A Computed Account of Nanobody Substitutions Against a Bacterial Response Regulator

An exposed tyrosine in a loop of the target is the most distinctive feature of the site studied here. It offers a binder both an aromatic face and a polar backbone, and it lies close to an arginine on one side and an asparagine on the other. The target is a response regulator from Bacteria, a family of signalling proteins typically switched by phosphorylation of an aspartate, and the sequence shown may be only one domain of it. The binder is a nanobody, a single antibody domain that makes most of its contacts through three loops, CDR1, CDR2 and CDR3. Structures and rankings alike were computed, and no experiment stands behind them.

Target sequence: MAKVLIVDDEENIRYLYSEELKADGYEVITADSGYKLLERIEKERPDIILLDIKMADYNGLDLLQDIRNKYYNLPVILCTAYDSYKSDVKTIAADSYVIKSFDLTELKKRITQALETMVPET

Starting nanobody sequence: QVQLVESGGGLVQAGGSLRLSCAASGFTSPIFAMAWYRQAPGKEREWVAAIASRNGRTKYADSVKGRFTISRDNAKNTVYLQMNSLKPEDTAVYYCYVWSNGDYWGQGTQVTVSA

Co-folded model of the target and the binder:
Amino acid sequence: MAKVLIVDDEENIRYLYSEELKADGYEVITADSGYKLLERIEKERPDIILLDIKMADYNGLDLLQDIRNKYYNLPVILCTAYDSYKSDVKTIAADSYVIKSFDLTELKKRITQALETMVPET
Amino acid sequence: QVQLVESGGGLVQAGGSLRLSCAASGFTSPIFAMAWYRQAPGKEREWVAAIASRNGRTKYADSVKGRFTISRDNAKNTVYLQMNSLKPEDTAVYYCYVWSNGDYWGQGTQVTVSA
Repeated sequence: MAKVLIVDDEENIRYLYSEELKADGYEVITADSGYKLLERIEKERPDIILLDIKMADYNGLDLLQDIRNKYYNLPVILCTAYDSYKSDVKTIAADSYVIKSFDLTELKKRITQALETMVPET
Repeated sequence: QVQLVESGGGLVQAGGSLRLSCAASGFTSPIFAMAWYRQAPGKEREWVAAIASRNGRTKYADSVKGRFTISRDNAKNTVYLQMNSLKPEDTAVYYCYVWSNGDYWGQGTQVTVSA
């Protein structure tokens, strides 16, 4: 079963998404900021990251750059309250861009799709 | 040193086609995304098309959907823009953009579409 890391500074989002994804059988871990995110990824070895773009002290697109530099093939879904980032070219480097919602139907679909295209480790 | 070399611009009649190329070299970090922007006289530079290096996912501005196709030759580290059904409003300087641990821009290639 896949391990999901949720990076979002909103406690309500971390709680809702964590509970919904655990109910679907995922292992879920959370981070409330970008603080030492690469060290967290190395330690926890998630299969996919749900990454908020706009956080208080961190820009999710800068974090995406860091992830792609070190973990080029690690799936990342951008989750944001804002449609305005949709036209930012850098978002193409993530596997998907999803608007935060209490209805996780689209997010769950994108998680499944991103995991299906993941290149196995050898 | 990083170099982006654009080619393929020129003068074409409305309804015609052009294929732009941008050859990228000198990158020491992975390329995350490549894109084309354009700037018409007196207007701000605008995004046209983008392609992800990892999985080839593409995205297009509404004004070019169905007419333009972005593609990449990974072996040559080159991105292309196939522009079909060209209109006079597509007239602009087209800029190659690369995202790789930083933002990199080409010098631009002129596309002129005559009525």

Residues are numbered sequentially along each chain, not by an antibody scheme. The tyrosine is the target's Tyr72. Beside it, Gln65, Arg68 and Asn69 lie on a helix. A second, greasier patch is formed by the target's Val89, Ile92 and Ala93, with Lys90 among them and Asp95 just beyond. In the starting model, the binder's Arg54 in CDR2 reached Tyr72 and formed a salt bridge with Asp95, while Trp99 in CDR3 lay against the helix and Asp103 paired with Lys90. Substitutions were then tried, each variant being built on the best design so far.

The first variant carried A35E in CDR1 and K59E in CDR2. Predicted binding was sharply reduced, and the starting design was kept. Ala35 had touched the target's Val89, and Glu35 still did. Lys59 had used its side chain to hydrogen-bond to the backbone of Lys86, whereas Glu59 lost that bond and rested on Ile92. A likely reason is that both changes set a charged acid against a hydrophobic side chain, though the pair cannot be separated.

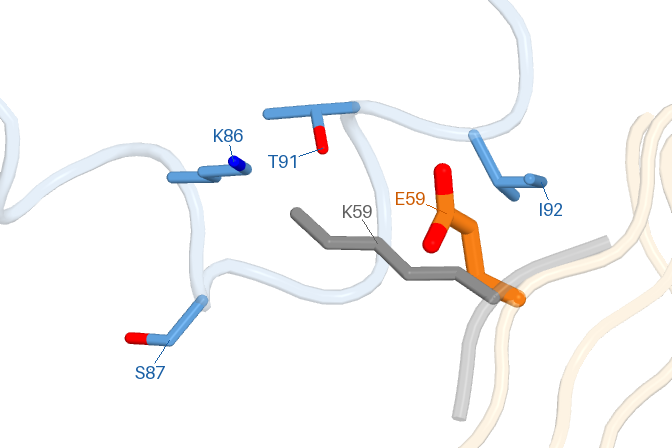
Close-up of K59E, with the old side chain in gray, the new one in orange and target residues Lys86, Ser87, Thr91 and Ile92 in blue. These views use one predicted model apiece and draw its polar contacts as dashes; some don't hold up in repeat predictions, and the text doesn't count them.

The next variant combined S29G and A33V, both in CDR1. It was superior by the score and became the best design so far. Ser29 had made only marginal contact with the target's Asn69, and Gly29 made none that was steady. Ala33 had hardly reached Ile92, but Val33 lay against Val89, Ile92 and Ala93. The larger hydrophobic side chain probably suited this greasy patch, although Gly29 arrived with it. The backbone hydrogen bond from the binder's Ile31 to Tyr72 was lost.

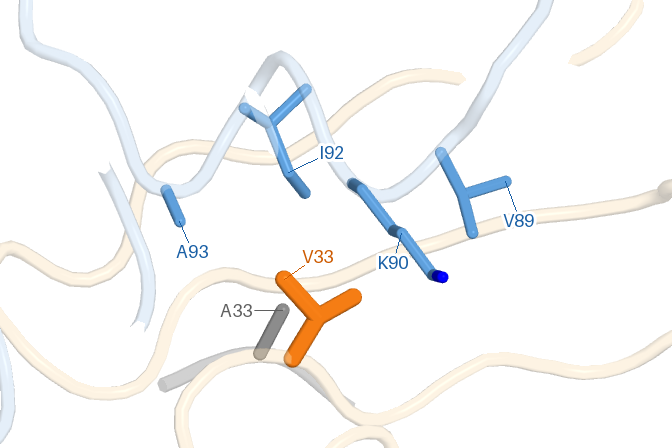
Close-up of A33V, with target residues Val89, Lys90, Ile92 and Ala93.

A50W and R54M, both in CDR2, followed. This variant ranked far lower, and the best design so far was unchanged. Ala50 had been in contact with Val89, and Arg54 had touched Arg68 and Tyr72, bonded to Tyr72 through its backbone and kept the salt bridge with Asp95. For the new pair the modelling gave no placement firm enough to trust, so there are no new contacts to interpret. Methionine cannot form a salt bridge, and tryptophan is much bulkier than alanine; either could have contributed.

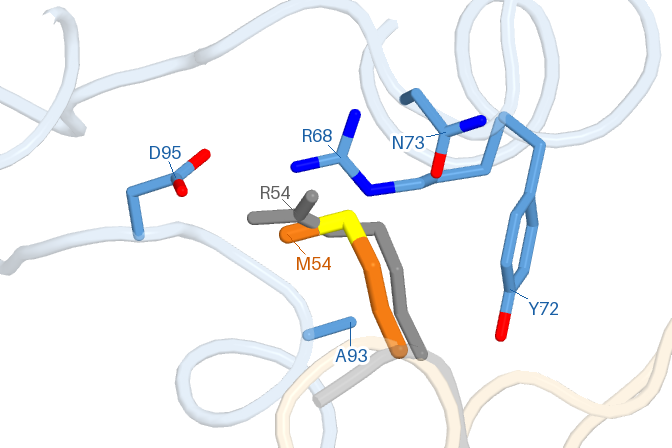
Close-up of R54M, with target residues Arg68, Tyr72, Asn73, Ala93 and Asp95.

K59M in CDR2 was then paired with N101D in CDR3. The modelled interaction got stronger, and both substitutions were carried forward. Lys59 gave up its hydrogen bond to the backbone of Lys86, but Met59 settled against Ser87, Val89 and Ile92. Asn101 had bonded to Asn69, while Asp101 made only a glancing contact with Gln65. Since residue 101 lost contact, the gain may owe more to the match between methionine and the two hydrophobic target residues, but the variant does not isolate it.

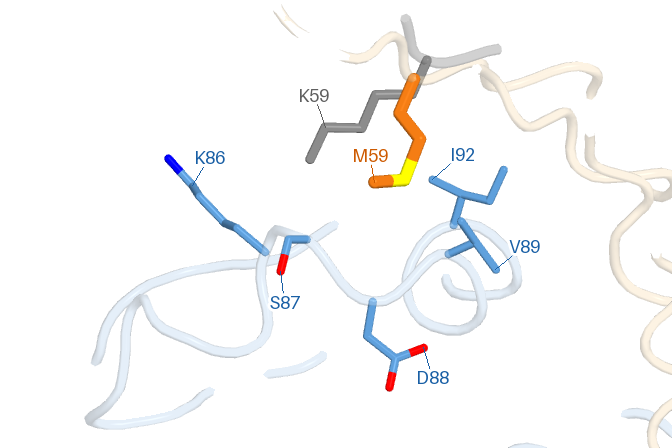
Close-up of K59M, with target residues Lys86, Ser87, Asp88, Val89 and Ile92.

In CDR1, G29S restored the original serine and F32L replaced an aromatic ring with a smaller aliphatic chain. Predicted binding improved again, and this became the best design so far. Ser29 regained its marginal contact with Asn69. Phe32 had covered Gln65, Arg68, Asn69 and Tyr72; Leu32 kept all but Asn69, which the neighbouring Pro30 now touched. Arg54 also gained a side-chain hydrogen bond to the backbone of Tyr72. These shifts are small, and they do not show which substitution helped.

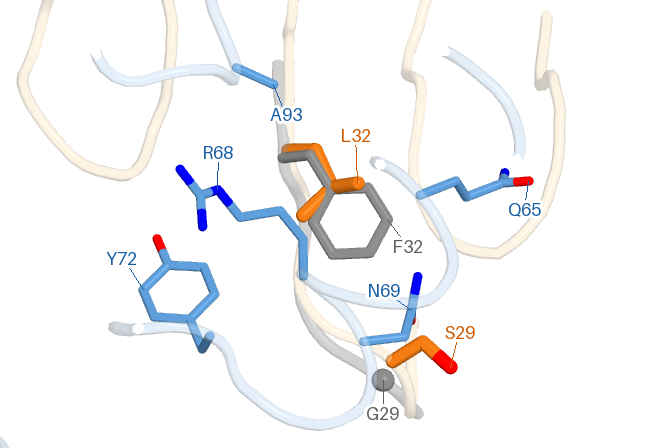
Close-up of F32L and G29S, with target residues Gln65, Arg68, Asn69, Tyr72 and Ala93.

R54F in CDR2 and W99Q in CDR3 were tested together. The variant was inferior by the score and was not kept. Arg54 had joined its salt bridge with Asp95 to hydrogen bonds along Tyr72 and Asn73. Phe54 still lay against Arg68, Tyr72 and Asp95, and also reached Ala93 and Ala94, but the salt bridge was gone. Trp99 had covered Leu61, Leu64, Gln65, Lys90 and Ala93; Gln99 touched only Gln65 and Lys90, with a hydrogen bond to the former. Lost charge pairing and lost hydrophobic cover both plausibly mattered.

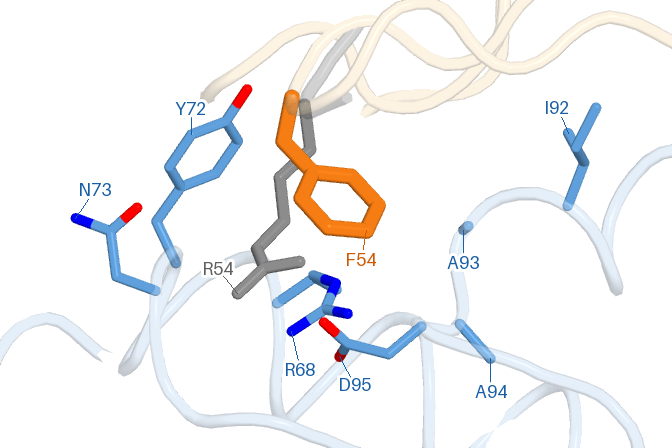
Close-up of R54F, with target residues Arg68, Tyr72, Asn73, Ile92, Ala93, Ala94 and Asp95.

V33A and M59K returned two positions to their starting residues. The modelled interaction got weaker, and Val33 and Met59 stayed. Ala33 again had little more than a brush with Ile92, where Val33 had met Val89, Ile92 and Ala93. Lys59 recovered its bond to the backbone of Lys86 but gave up the contacts that Met59 made with Ser87, Asp88, Val89 and Ile92. The result suggests that the hydrogen bond did not repay the hydrophobic contact lost across the two positions.

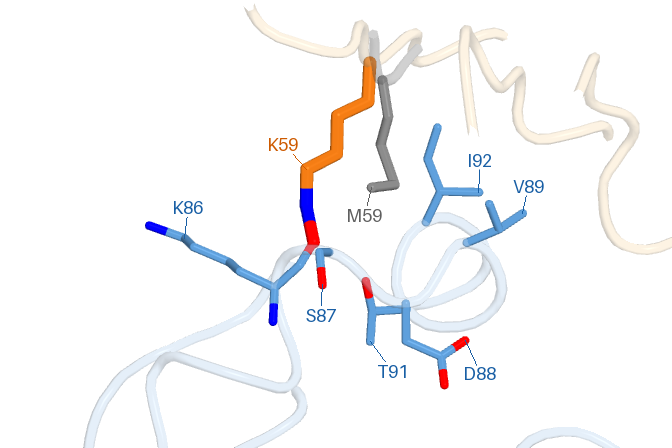
Close-up of M59K, with target residues Lys86, Ser87, Asp88, Val89, Thr91 and Ile92.

P30A in CDR1 was joined to A50L in CDR2. Predicted binding fell sharply, and the best design so far stood. Pro30 had touched Asn69 and Tyr72; Ala30 kept Tyr72 and made a backbone hydrogen bond to Asn69. Leu50 held Val89 and added Ile92, yet the binder's Leu32 lost Tyr72, Val33 lost Val89 and Trp47 lost Ser87. Perhaps the larger side chain at position 50 displaced its neighbours, although the alanine at position 30 may share the blame.

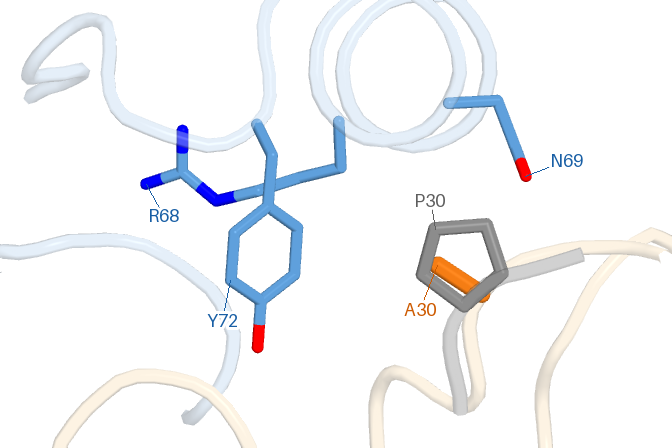
Close-up of P30A, with target residues Arg68, Asn69 and Tyr72.

The variant with L32Y in CDR1 and M59S in CDR2 also ranked far lower, and neither substitution was kept. Tyr32 touched Gln65, Arg68 and Asn69 and hydrogen-bonded to Asn69, but it no longer met Tyr72, which Leu32 had done. Pro30 lost its contacts with Asn69 and Tyr72 as well. Ser59 hardly met Ile92, whereas Met59 had covered four target residues. Serine is small and polar, a poor substitute for methionine on a greasy surface, and this may explain part of the drop.

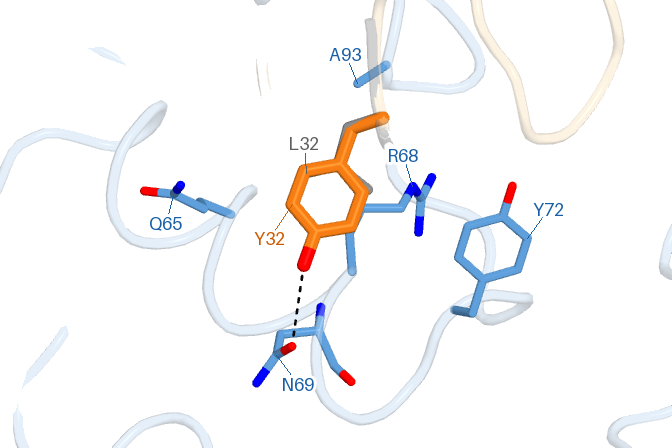
Close-up of L32Y, with target residues Gln65, Arg68, Asn69, Tyr72 and Ala93.

A52F in CDR2 and S100N in CDR3 came next. By the score this variant was greatly inferior, and it was set aside. Ala52 had rested on Ile92, and Phe52 added Ala93. Asn100 kept the backbone hydrogen bonds that Ser100 made to Gln65 and Asn69. Elsewhere, Pro30 lost Asn69, Val33 lost Ala93 and Arg54 lost its contact with Arg68. The bulk of phenylalanine may have disturbed these neighbours, but the direct contacts alone do not account for so large a fall.

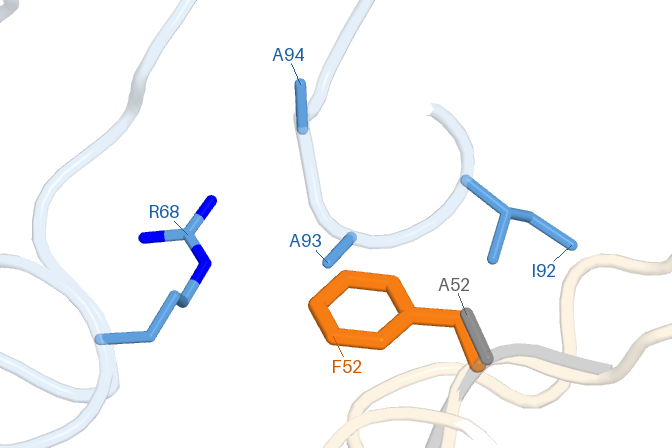
Close-up of A52F, with target residues Arg68, Ile92, Ala93 and Ala94.

A52R and R57G, both in CDR2, moved an arginine from one position to another. Predicted binding was reduced, and the original arrangement was retained. Arg52 touched Ile92 and hydrogen-bonded to the backbone of Ile92 and Ala94. Arg57 had touched Ile92 and bonded to the backbone of Ala94; Gly57 retained only a faint contact with Ile92. Arg54 lost its side-chain bonds to the backbone of Tyr72 and Asn73. The new arginine did not make up for these losses, possibly because its charge crowded Arg54.

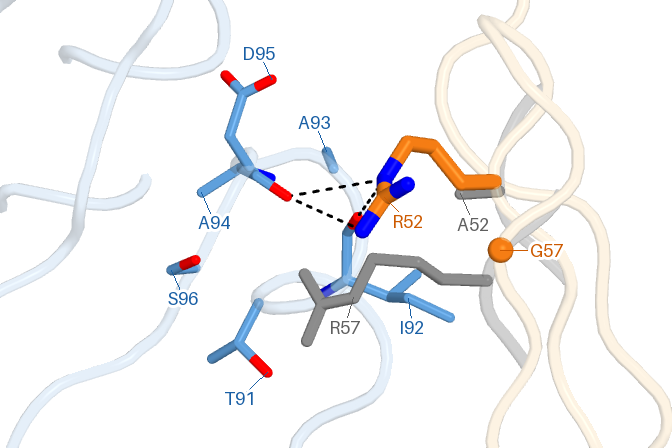
Close-up of A52R and R57G, with target residues Thr91, Ile92, Ala93, Ala94, Asp95 and Ser96.

A52Q was also tried, beside S53E in the same loop. The variant ranked lower and was not adopted. Gln52 touched Ile92 and Ala93 and hydrogen-bonded to the backbone of Ala93, a local gain over Ala52. Glu53, like Ser53, made only slight contact with Tyr72. Arg54 lost its contact with Arg68, and Met59 lost Asp88. These modest changes do not explain the result.

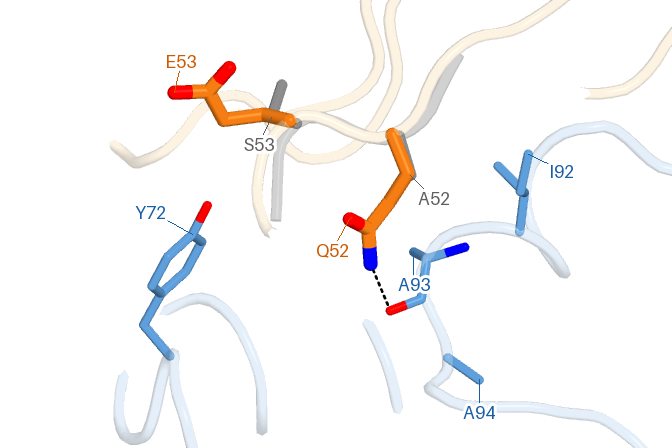
Close-up of A52Q and S53E, with target residues Tyr72, Ile92, Ala93 and Ala94.

A50L returned with a different partner, S100K in CDR3. The modelled interaction became much weaker, and the best design so far was unaffected. Leu50 again touched Val89 and Ile92, and again Val33 lost Val89 and Trp47 lost Ser87. Lys100 preserved the backbone hydrogen bonds to Gln65 and Asn69. The repeated losses fit the idea that leucine is too large at position 50, though a new positive charge at position 100 could also have counted.

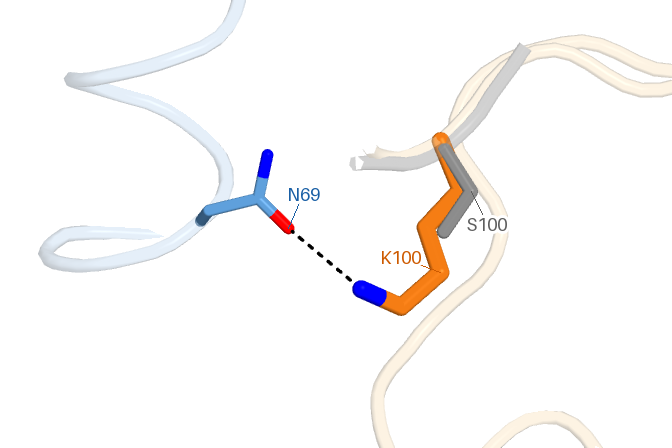
Close-up of S100K, with target residue Asn69.

V33W in CDR1 and A50F in CDR2 enlarged two neighbouring hydrophobic positions. Predicted binding was greatly reduced, and Val33 and Ala50 were kept. Val33 had met Val89, Ile92 and Ala93, and Ala50 had met Val89. Neither aromatic residue was placed reliably in the model, so its contacts cannot be compared. Excess bulk is a reasonable inference, but the two rings cannot be judged apart.

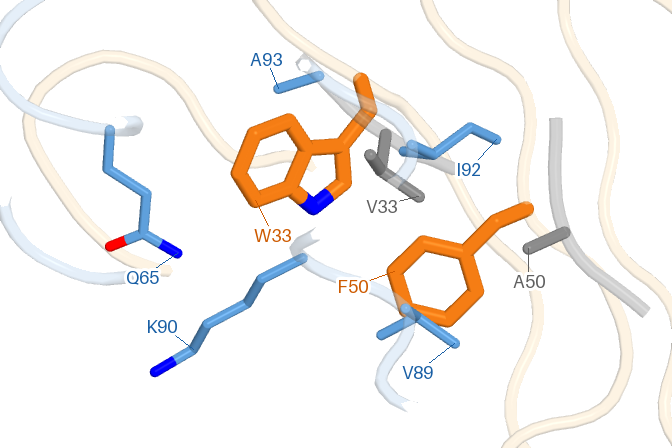
Close-up of V33W and A50F, with target residues Gln65, Val89, Lys90, Ile92 and Ala93.

V33A was next combined with R57K in CDR2. The variant was inferior by the score, and neither substitution was carried forward. Ala33 once more fell back to a slight contact with Ile92. Lys57 kept the positive charge and the contact with Ile92 but lost the hydrogen bond that Arg57 made to the backbone of Ala94. Met59 also lost Ser87 and Asp88. Alanine probably fills the patch less well than valine, and the lost bond may have added to the fall.

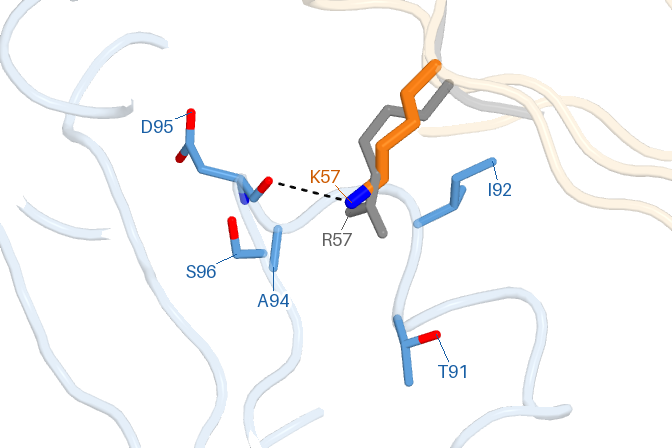
Close-up of R57K, with target residues Thr91, Ile92, Ala94, Asp95 and Ser96.

V33L in CDR1 was paired with D101N in CDR3. Predicted binding was essentially unchanged, and the existing design was retained. Leu33 kept Val89 and Ile92 but lost Ala93. Asn101 made a backbone hydrogen bond to Gln65, where Asp101 had made only light contacts. Ser29 gained a hydrogen bond to Asn69, while Trp47, Met59 and Tyr97 each lost a contact. Leucine and valine are both hydrophobic and close in size, which fits the even result.

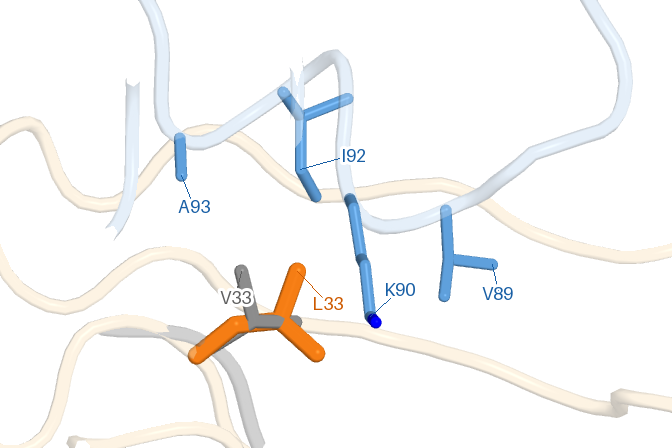
Close-up of V33L, with target residues Val89, Lys90, Ile92 and Ala93.

The best design overall was therefore the one formed when G29S and F32L were added. It differs from the start by F32L, A33V, K59M and N101D, since residue 29 returned to serine. It ranked far higher than the starting design, and its interface was modelled with confidence.

Final nanobody sequence: QVQLVESGGGLVQAGGSLRLSCAASGFTSPILVMAWYRQAPGKEREWVAAIASRNGRTMYADSVKGRFTISRDNAKNTVYLQMNSLKPEDTAVYYCYVWSDGDYWGQGTQVTVSA

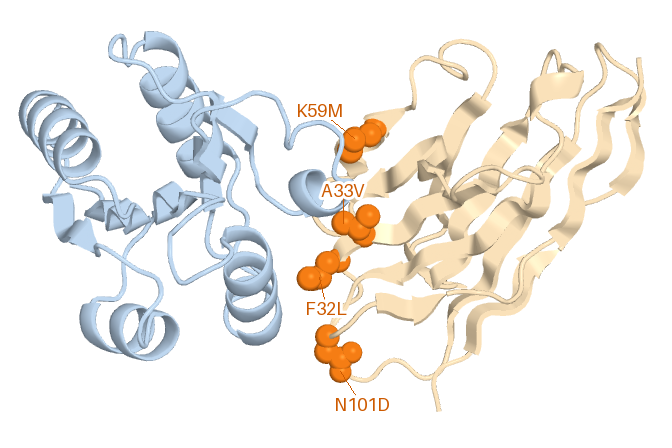
The whole final complex, with the target in pale blue, the binder in pale orange and the side chains that differ from the start as orange spheres.

Taken together, the predictions favor a binder that meets this target in two ways: hydrophobic side chains of measured size over Val89, Ile92 and Ala93, and a charged, hydrogen-bonding arginine beside Tyr72 and Asp95. At binder position 33, valine or leucine is favored; both variants with alanine there ranked lower, as did the one with tryptophan. Position 59 favors methionine, since lysine, glutamate and serine all appeared in weaker pairs. Position 50 is best left as alanine: leucine, phenylalanine and tryptophan each accompanied a large fall, leucine with two different partners. Position 52 also favors alanine, even though its larger replacements gained local contacts.

Arginine is favored at positions 54 and 57, the first for its salt bridge with Asp95 and its bonds around Tyr72 and Asn73, the second for its bond to the backbone of Ala94. Trp99 covers the helix broadly, and glutamine did so less well in its single, paired test. Leu32 belongs to the best design, but its own effect was never isolated. Position 101 tolerated both aspartate and asparagine in the last comparison, so its importance remains open, and Asp103, which pairs with Lys90, was never varied. What the predictions advise against is an acid facing the hydrophobic patch, large side chains at positions 50 and 52, and trading broad hydrophobic contact for a single hydrogen bond. Because every variant changed two residues, these remain tendencies rather than proven rules.